Client: How can a nanobody grip a surface where acidic side chains, which are costly to pull from water, lie among methionines and other greasy groups? My target is a UPF0033 domain-containing protein from the Terrabacteria group.

Target: MQIVDARGLSCPEPAMMAYDALEEFPNEPVKILVSNATSKVNVSEVARRKRREVTVERDGDDFVIIVQ

Starting nanobody: QVQLQESGGGLVQAGGSLRLSCAASERTGKIHLMGWFRQGPGKEREFAAAIRLKYGITYYADSVKGRFTISRDNDKNTVYLQMNSLKPDDTAVYYCAANTLRVGDGMRRPPSWNYWGQGTQVTVSS

Predicted complex (target, then binder):
Amino acid sequence: MQIVDARGLSCPEPAMMAYDALEEFPNEPVKILVSNATSKVNVSEVARRKRREVTVERDGDDFVIIVQ
Amino acid sequence: QVQLQESGGGLVQAGGSLRLSCAASERTGKIHLMGWFRQGPGKEREFAAAIRLKYGITYYADSVKGRFTISRDNDKNTVYLQMNSLKPDDTAVYYCAANTLRVGDGMRRPPSWNYWGQGTQVTVSS
Repeated sequence: MQIVDARGLSCPEPAMMAYDALEEFPNEPVKILVSNATSKVNVSEVARRKRREVTVERDGDDFVIIVQ
Repeated sequence: QVQLQESGGGLVQAGGSLRLSCAASERTGKIHLMGWFRQGPGKEREFAAAIRLKYGITYYADSVKGRFTISRDNDKNTVYLQMNSLKPDDTAVYYCAANTLRVGDGMRRPPSWNYWGQGTQVTVSS
């Protein structure tokens, strides 16, 4: 599973990192970590536009986005 | 594997300038982030600056903001650290670092980086 740790970064950087990783790994699961709800929403939308399945979990104050 | 070679260190009077360079070998793995850490006498290695190679976004430690500028020459896999208005407290071994992992604000911590240069000494005299 590929990991994108975008915690501590402000919009739009987490979504940009997620887009770049999903372009590189179109056929592998990708885990994306973000530290705010705006980034969670934006990263999830990037993944759904690429027709990937998205699962979102909380990890304390952070969000874990699994893209399959 | 990535190999890093620093250059440009030396002795300079307070208020002076130096430019450090770091060349990365073209090997396996895409480099996402390059940066500089420094270690002064009796201190731990601390973050100075970083740049995201694809987008050119830069990050600085508060202690160097406005005085240091990180930049990149994408054609050569080389980053530069322009150090202006140097102070004796800037005296340190400066280490180039590279990261093939995608990291966020954790980039400010040395264990988040997976490739390191051997370091170049910068000495700022009073």

Consultant: Every structure and binding change here is a computed prediction, not an observation. Numbering is sequential along each chain, with no antibody scheme. Each step mutates the incumbent, the best design so far.

Client: Take K30R/G104K. Binder K30 has no steady contact, while G104 hydrogen-bonds backbone to backbone with target D5.

Consultant: That is a much poorer predicted binder, with no reliable pose. Lysine may crowd the backbone pairing, though either mutation could be responsible.

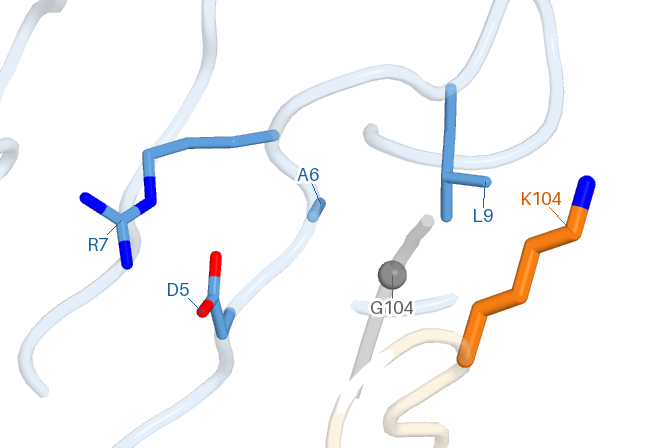
G104K near target D5, A6, R7 and L9, with the old side chain gray, the new orange and the target blue. The close-ups each come from a single predicted structure, whose polar contacts are dashed; a bond that most other predictions lack is treated as absent in the text.

Client: And R102K/G104Y? In CDR3, R102 lies against target V4 and A21, pairs with D5's backbone, and salt-bridges D20 and E24.

Consultant: Again, a much poorer predicted binder. The pose shifts, K102 loses steady contact, and Y104 moves to target M16, Y19 and D20. Losing the backbone bonds to D5 and R7 probably hurts.

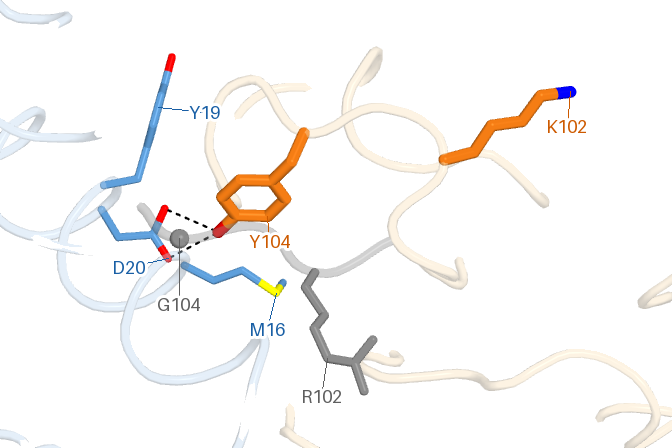
R102K/G104Y with target M16, Y19 and D20, the old binder overlaid on the new pose.

Client: What about K30D/R52G? R52, in CDR2, rests on target M17.

Consultant: This pair makes a much poorer predicted binder, in a different pose. G52 only grazes target M16, and D30 finds no steady partner. Uncovering M17 or adding acid near an acidic surface could explain it.

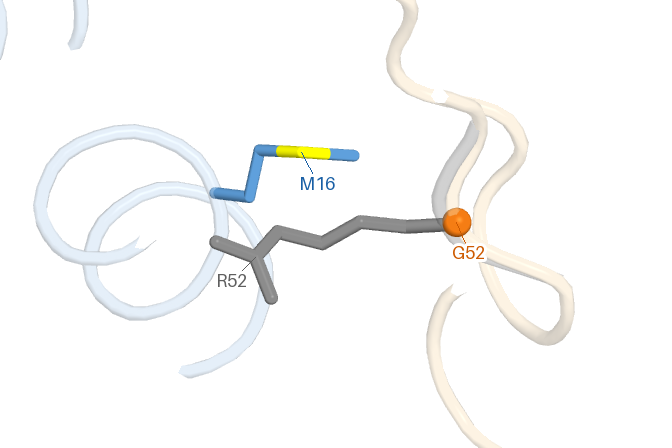
R52G near target M16, the old binder overlaid on the new pose.

Client: Suppose G104I comes alone, at the backbone link to target D5.

Consultant: The result is a much poorer predicted binder, lacking a credible pose. This position probably needs glycine's small size or backbone flexibility.

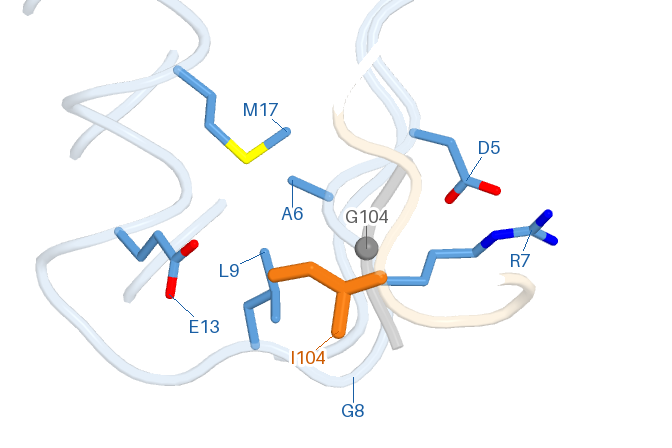
G104I overlaid on the earlier pose, near target D5, A6, R7, G8 and L9.

Client: How about K54N/R102L/D105S? Like R102, K54 salt-bridges target D20; D105 pairs with R7's backbone and touches G8.

Consultant: Together they give a much poorer predicted binder. L102 and S105 keep the backbone bonds and N54 hydrogen-bonds to D20, but the salt bridges from 54 and 102 vanish, a plausible cost.

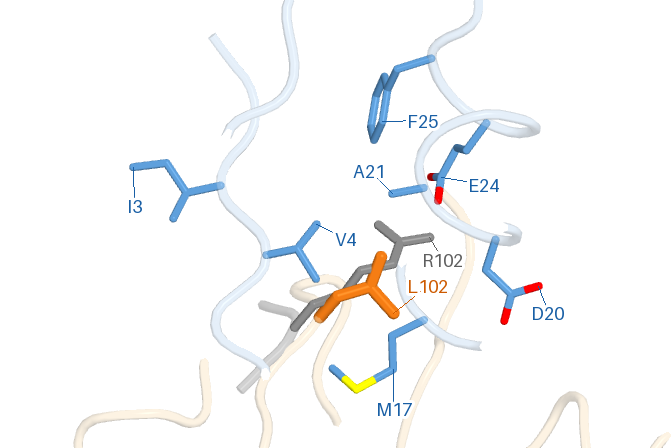
R102L among target V4, M17, D20, A21 and E24.

Client: And D105Q alone, beside target R7 and G8?

Consultant: It is a poorer predicted binder. Glutamine keeps both contacts, so they don't explain the drop. Aspartate's charge may matter near R7.

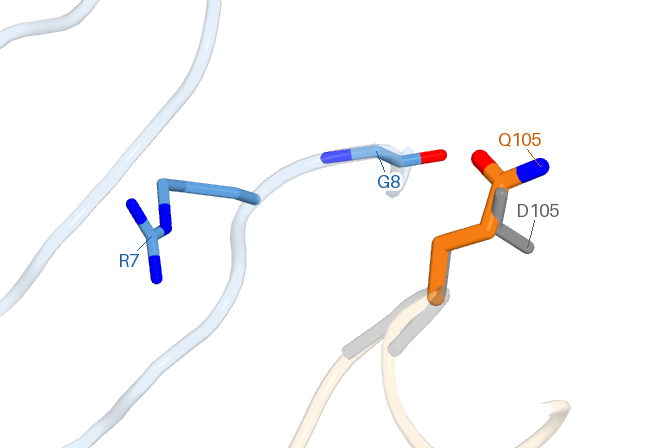
D105Q beside target R7 and G8.

Client: What does R102Y do, where arginine spans target V4, A21, D20 and E24?

Consultant: It yields a better predicted binder and becomes the incumbent. Tyrosine keeps V4, A21 and the D5 backbone bond, packs against M17 and D20, and hydrogen-bonds to E24. Binder H32 and Y55 gain hydrogen bonds to E24 and D20. Broader packing with a polar tip probably offsets the lost salt bridges.

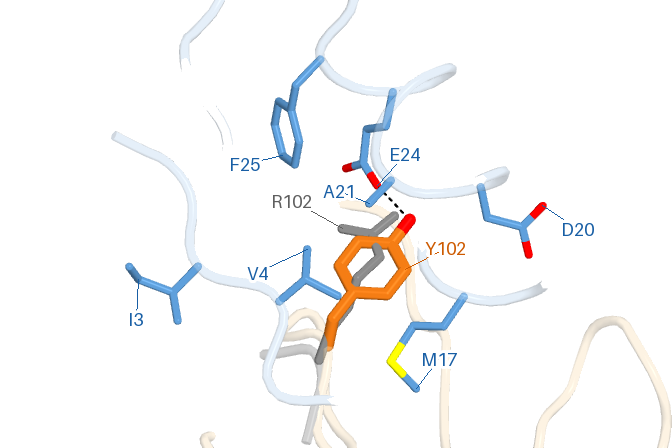
R102Y among target V4, M17, D20, A21 and E24.

Client: Consider Y55W/Y59H, in CDR2. Y55 touches target M16 and hydrogen-bonds to D20; Y59 hydrogen-bonds to E13.

Consultant: This is a better predicted binder, so both mutations carry forward. W55 keeps those contacts and adds target Y19, while H59 still bonds to E13. Binder R52 now lies against E13 and M17, and I57 reaches M16. Fuller coverage of the helix may help, but neither mutation is isolated.

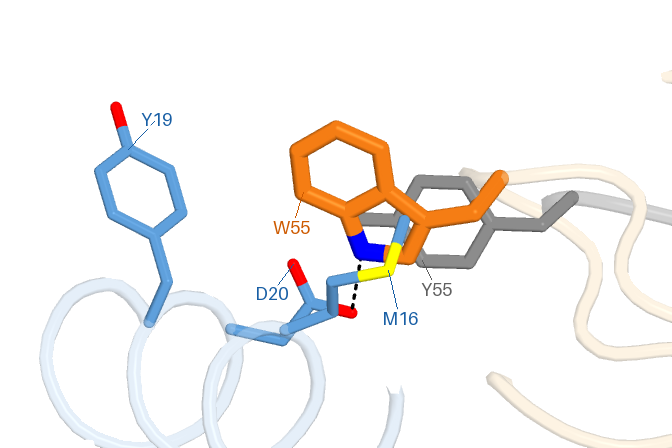
Y55W against target M16, Y19 and D20.

Client: What of R52L/H59Y/D105N? R52 now salt-bridges target E13, H59 hydrogen-bonds to it, and D105 sits at R7 and G8.

Consultant: Out comes a much poorer predicted binder. L52 keeps M17 but abandons E13, while Y59 and N105 preserve their predecessors' contacts. The lost salt bridge and the neutralized position 105 are both suspects.

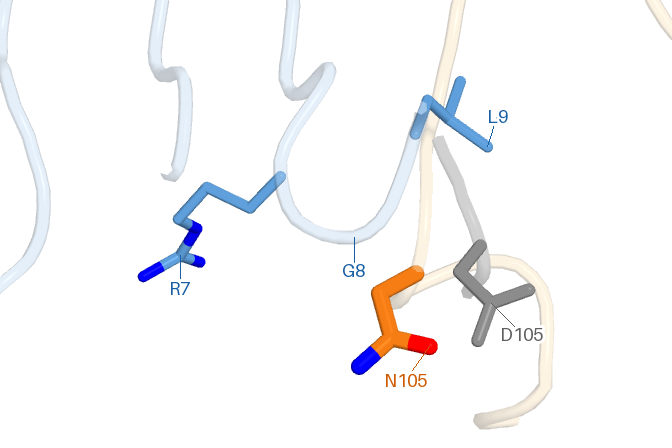
D105N beside target R7, G8 and L9.

Client: And R52K/Y102T? R52 holds target E13 and M17, and Y102 stretches from V4 to E24.

Consultant: That variant is a much poorer predicted binder, with no dependable pose. Threonine is probably too short for that span, and lysine may not reproduce arginine's broad tip.

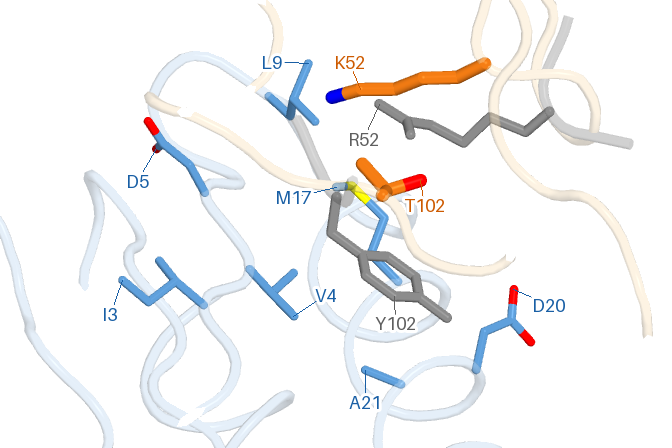
Y102T/R52K near target V4, D5, M17, D20 and A21.

Client: Take H32Y/I57N. H32 only brushes target E24, and I57 lies on E13 and M16.

Consultant: They make a poorer predicted binder. Y32 hydrogen-bonds to E24, but N57 loses M16, and W55 loses its bond to D20. The new polar contact may not repay those losses.

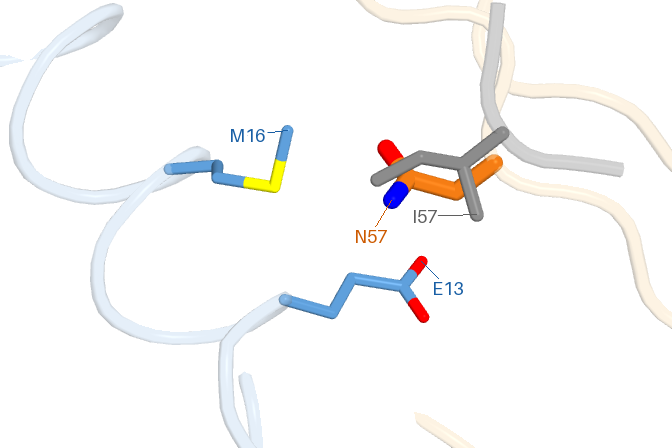
I57N near target E13 and M16.

Client: How does R52W/W55D/V103N fare? R52 holds target E13 and M17, W55 covers M16, Y19 and D20, and V103 skims D5 and M17.

Consultant: It is a much poorer predicted binder, and no trustworthy pose emerges. Aspartate beside D20 could be repelled, and tryptophan cannot salt-bridge E13, but the blame can't be divided.

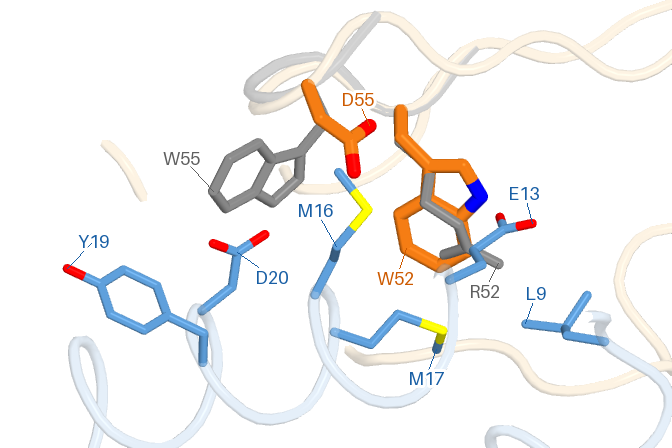
R52W/W55D overlaid on the earlier pose, near target E13, M16, M17, Y19 and D20.

Client: What about R52H/I57F/Y102P? The old residues cover target E13, M16 and M17, and Y102 also pairs with D5's backbone.

Consultant: Here too we get a much poorer predicted binder. F57 adds target P12, but H52 makes only glancing contact and P102 keeps just V4 and M17. Proline has no backbone NH, which likely explains the lost D5 bond.

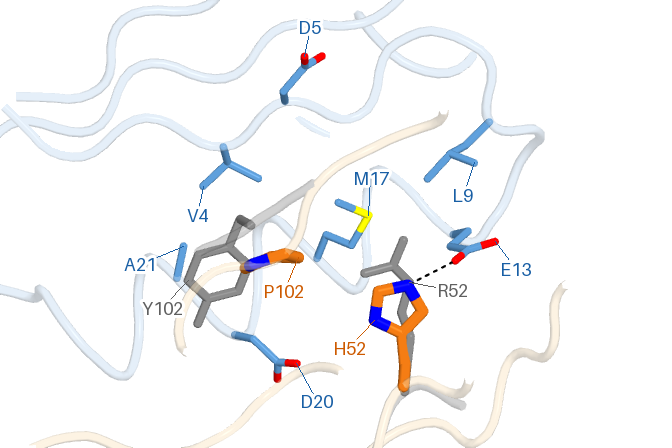
Y102P/R52H near target V4, D5, E13, M17, D20 and A21.

Client: And K30R/Y102R/V103K? K30, in CDR1, grazes target E24, Y102 hydrogen-bonds to it, and V103 skims D5 and M17.

Consultant: This combination is a better predicted binder, and the new incumbent. R30 and R102 each salt-bridge both D20 and E24, while K103 stays peripheral. W55 gains M17 but loses its D20 hydrogen bond. Added positive charge probably suits these acids. Since tyrosine earlier beat arginine at 102, the gain likely depends on the accompanying residues.

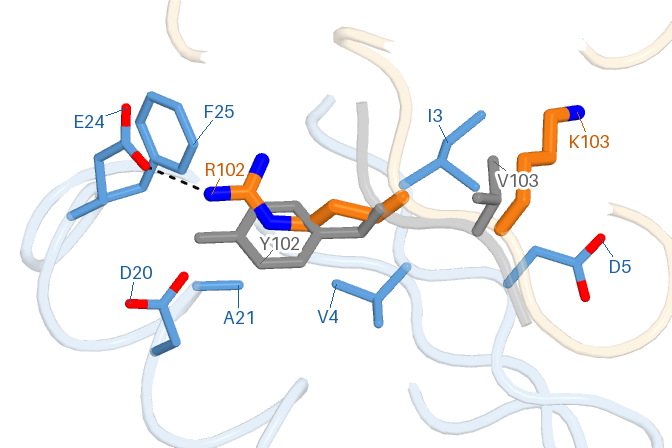
Y102R/V103K near target V4, D5, D20, A21 and E24.

Client: Suppose D105Y replaces the aspartate at target R7 and G8.

Consultant: That leaves a much poorer predicted binder. Y105 makes backbone bonds and packing contacts with D5 and R7, but leaves G8. As with glutamine, the missing charge may matter.

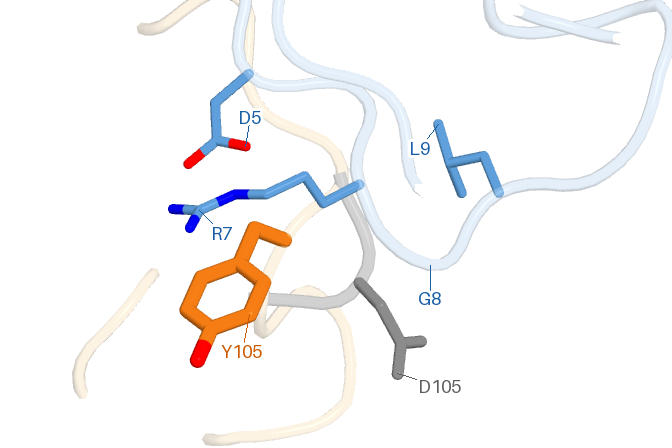
D105Y near target D5, R7, G8 and L9.

Client: What about R30V/I57T/D105S? R30 bridges target D20 and E24, I57 covers E13 and M16, and D105 pairs with R7.

Consultant: The trio is a much poorer predicted binder, without a convincing pose. Losing R30's charge, I57's bulk and D105's acid could each contribute.

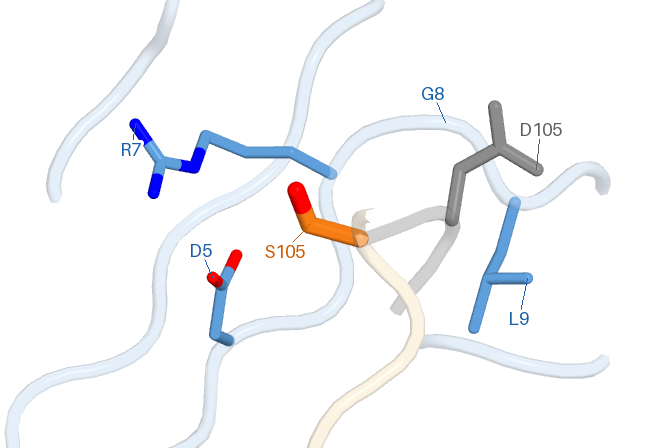
D105S near target D5, R7, G8 and L9.

Client: Which design stands best overall?

Consultant: The one carrying K30R/Y55W/Y59H/V103K, with arginine restored at 102. It is a much better predicted binder than the start, and its interface is modelled with confidence.

Final nanobody: QVQLQESGGGLVQAGGSLRLSCAASERTGRIHLMGWFRQGPGKEREFAAAIRLKWGITHYADSVKGRFTISRDNDKNTVYLQMNSLKPDDTAVYYCAANTLRKGDGMRRPPSWNYWGQGTQVTVSS

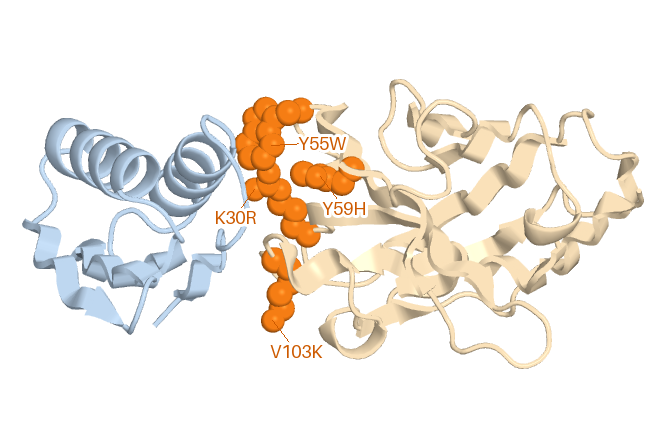
The whole final complex, target pale blue and binder pale orange, with side chains that differ from the start as orange spheres.

Client: So what does this target want?

Consultant: The predictions favor positive side chains facing its helical acids: binder R30 and R102 at D20 and E24, K54 at D20, and R52 at E13, which H59 also hydrogen-bonds. They favor large nonpolar surfaces, W55 and I57, over the methionine patch. Position 102 does best with arginine or tyrosine, which both cover target V4 and A21 and offer E24 a polar tip.

They also favor CDR3 pairing its backbone with target D5 and R7, using glycine at 104 and aspartate at 105. Avoid bulk at 104, neutral replacements at 105, short side chains or proline at 102, and new acids facing the helix. Keep R52 too, although its replacements all come with other mutations, so that evidence is less direct.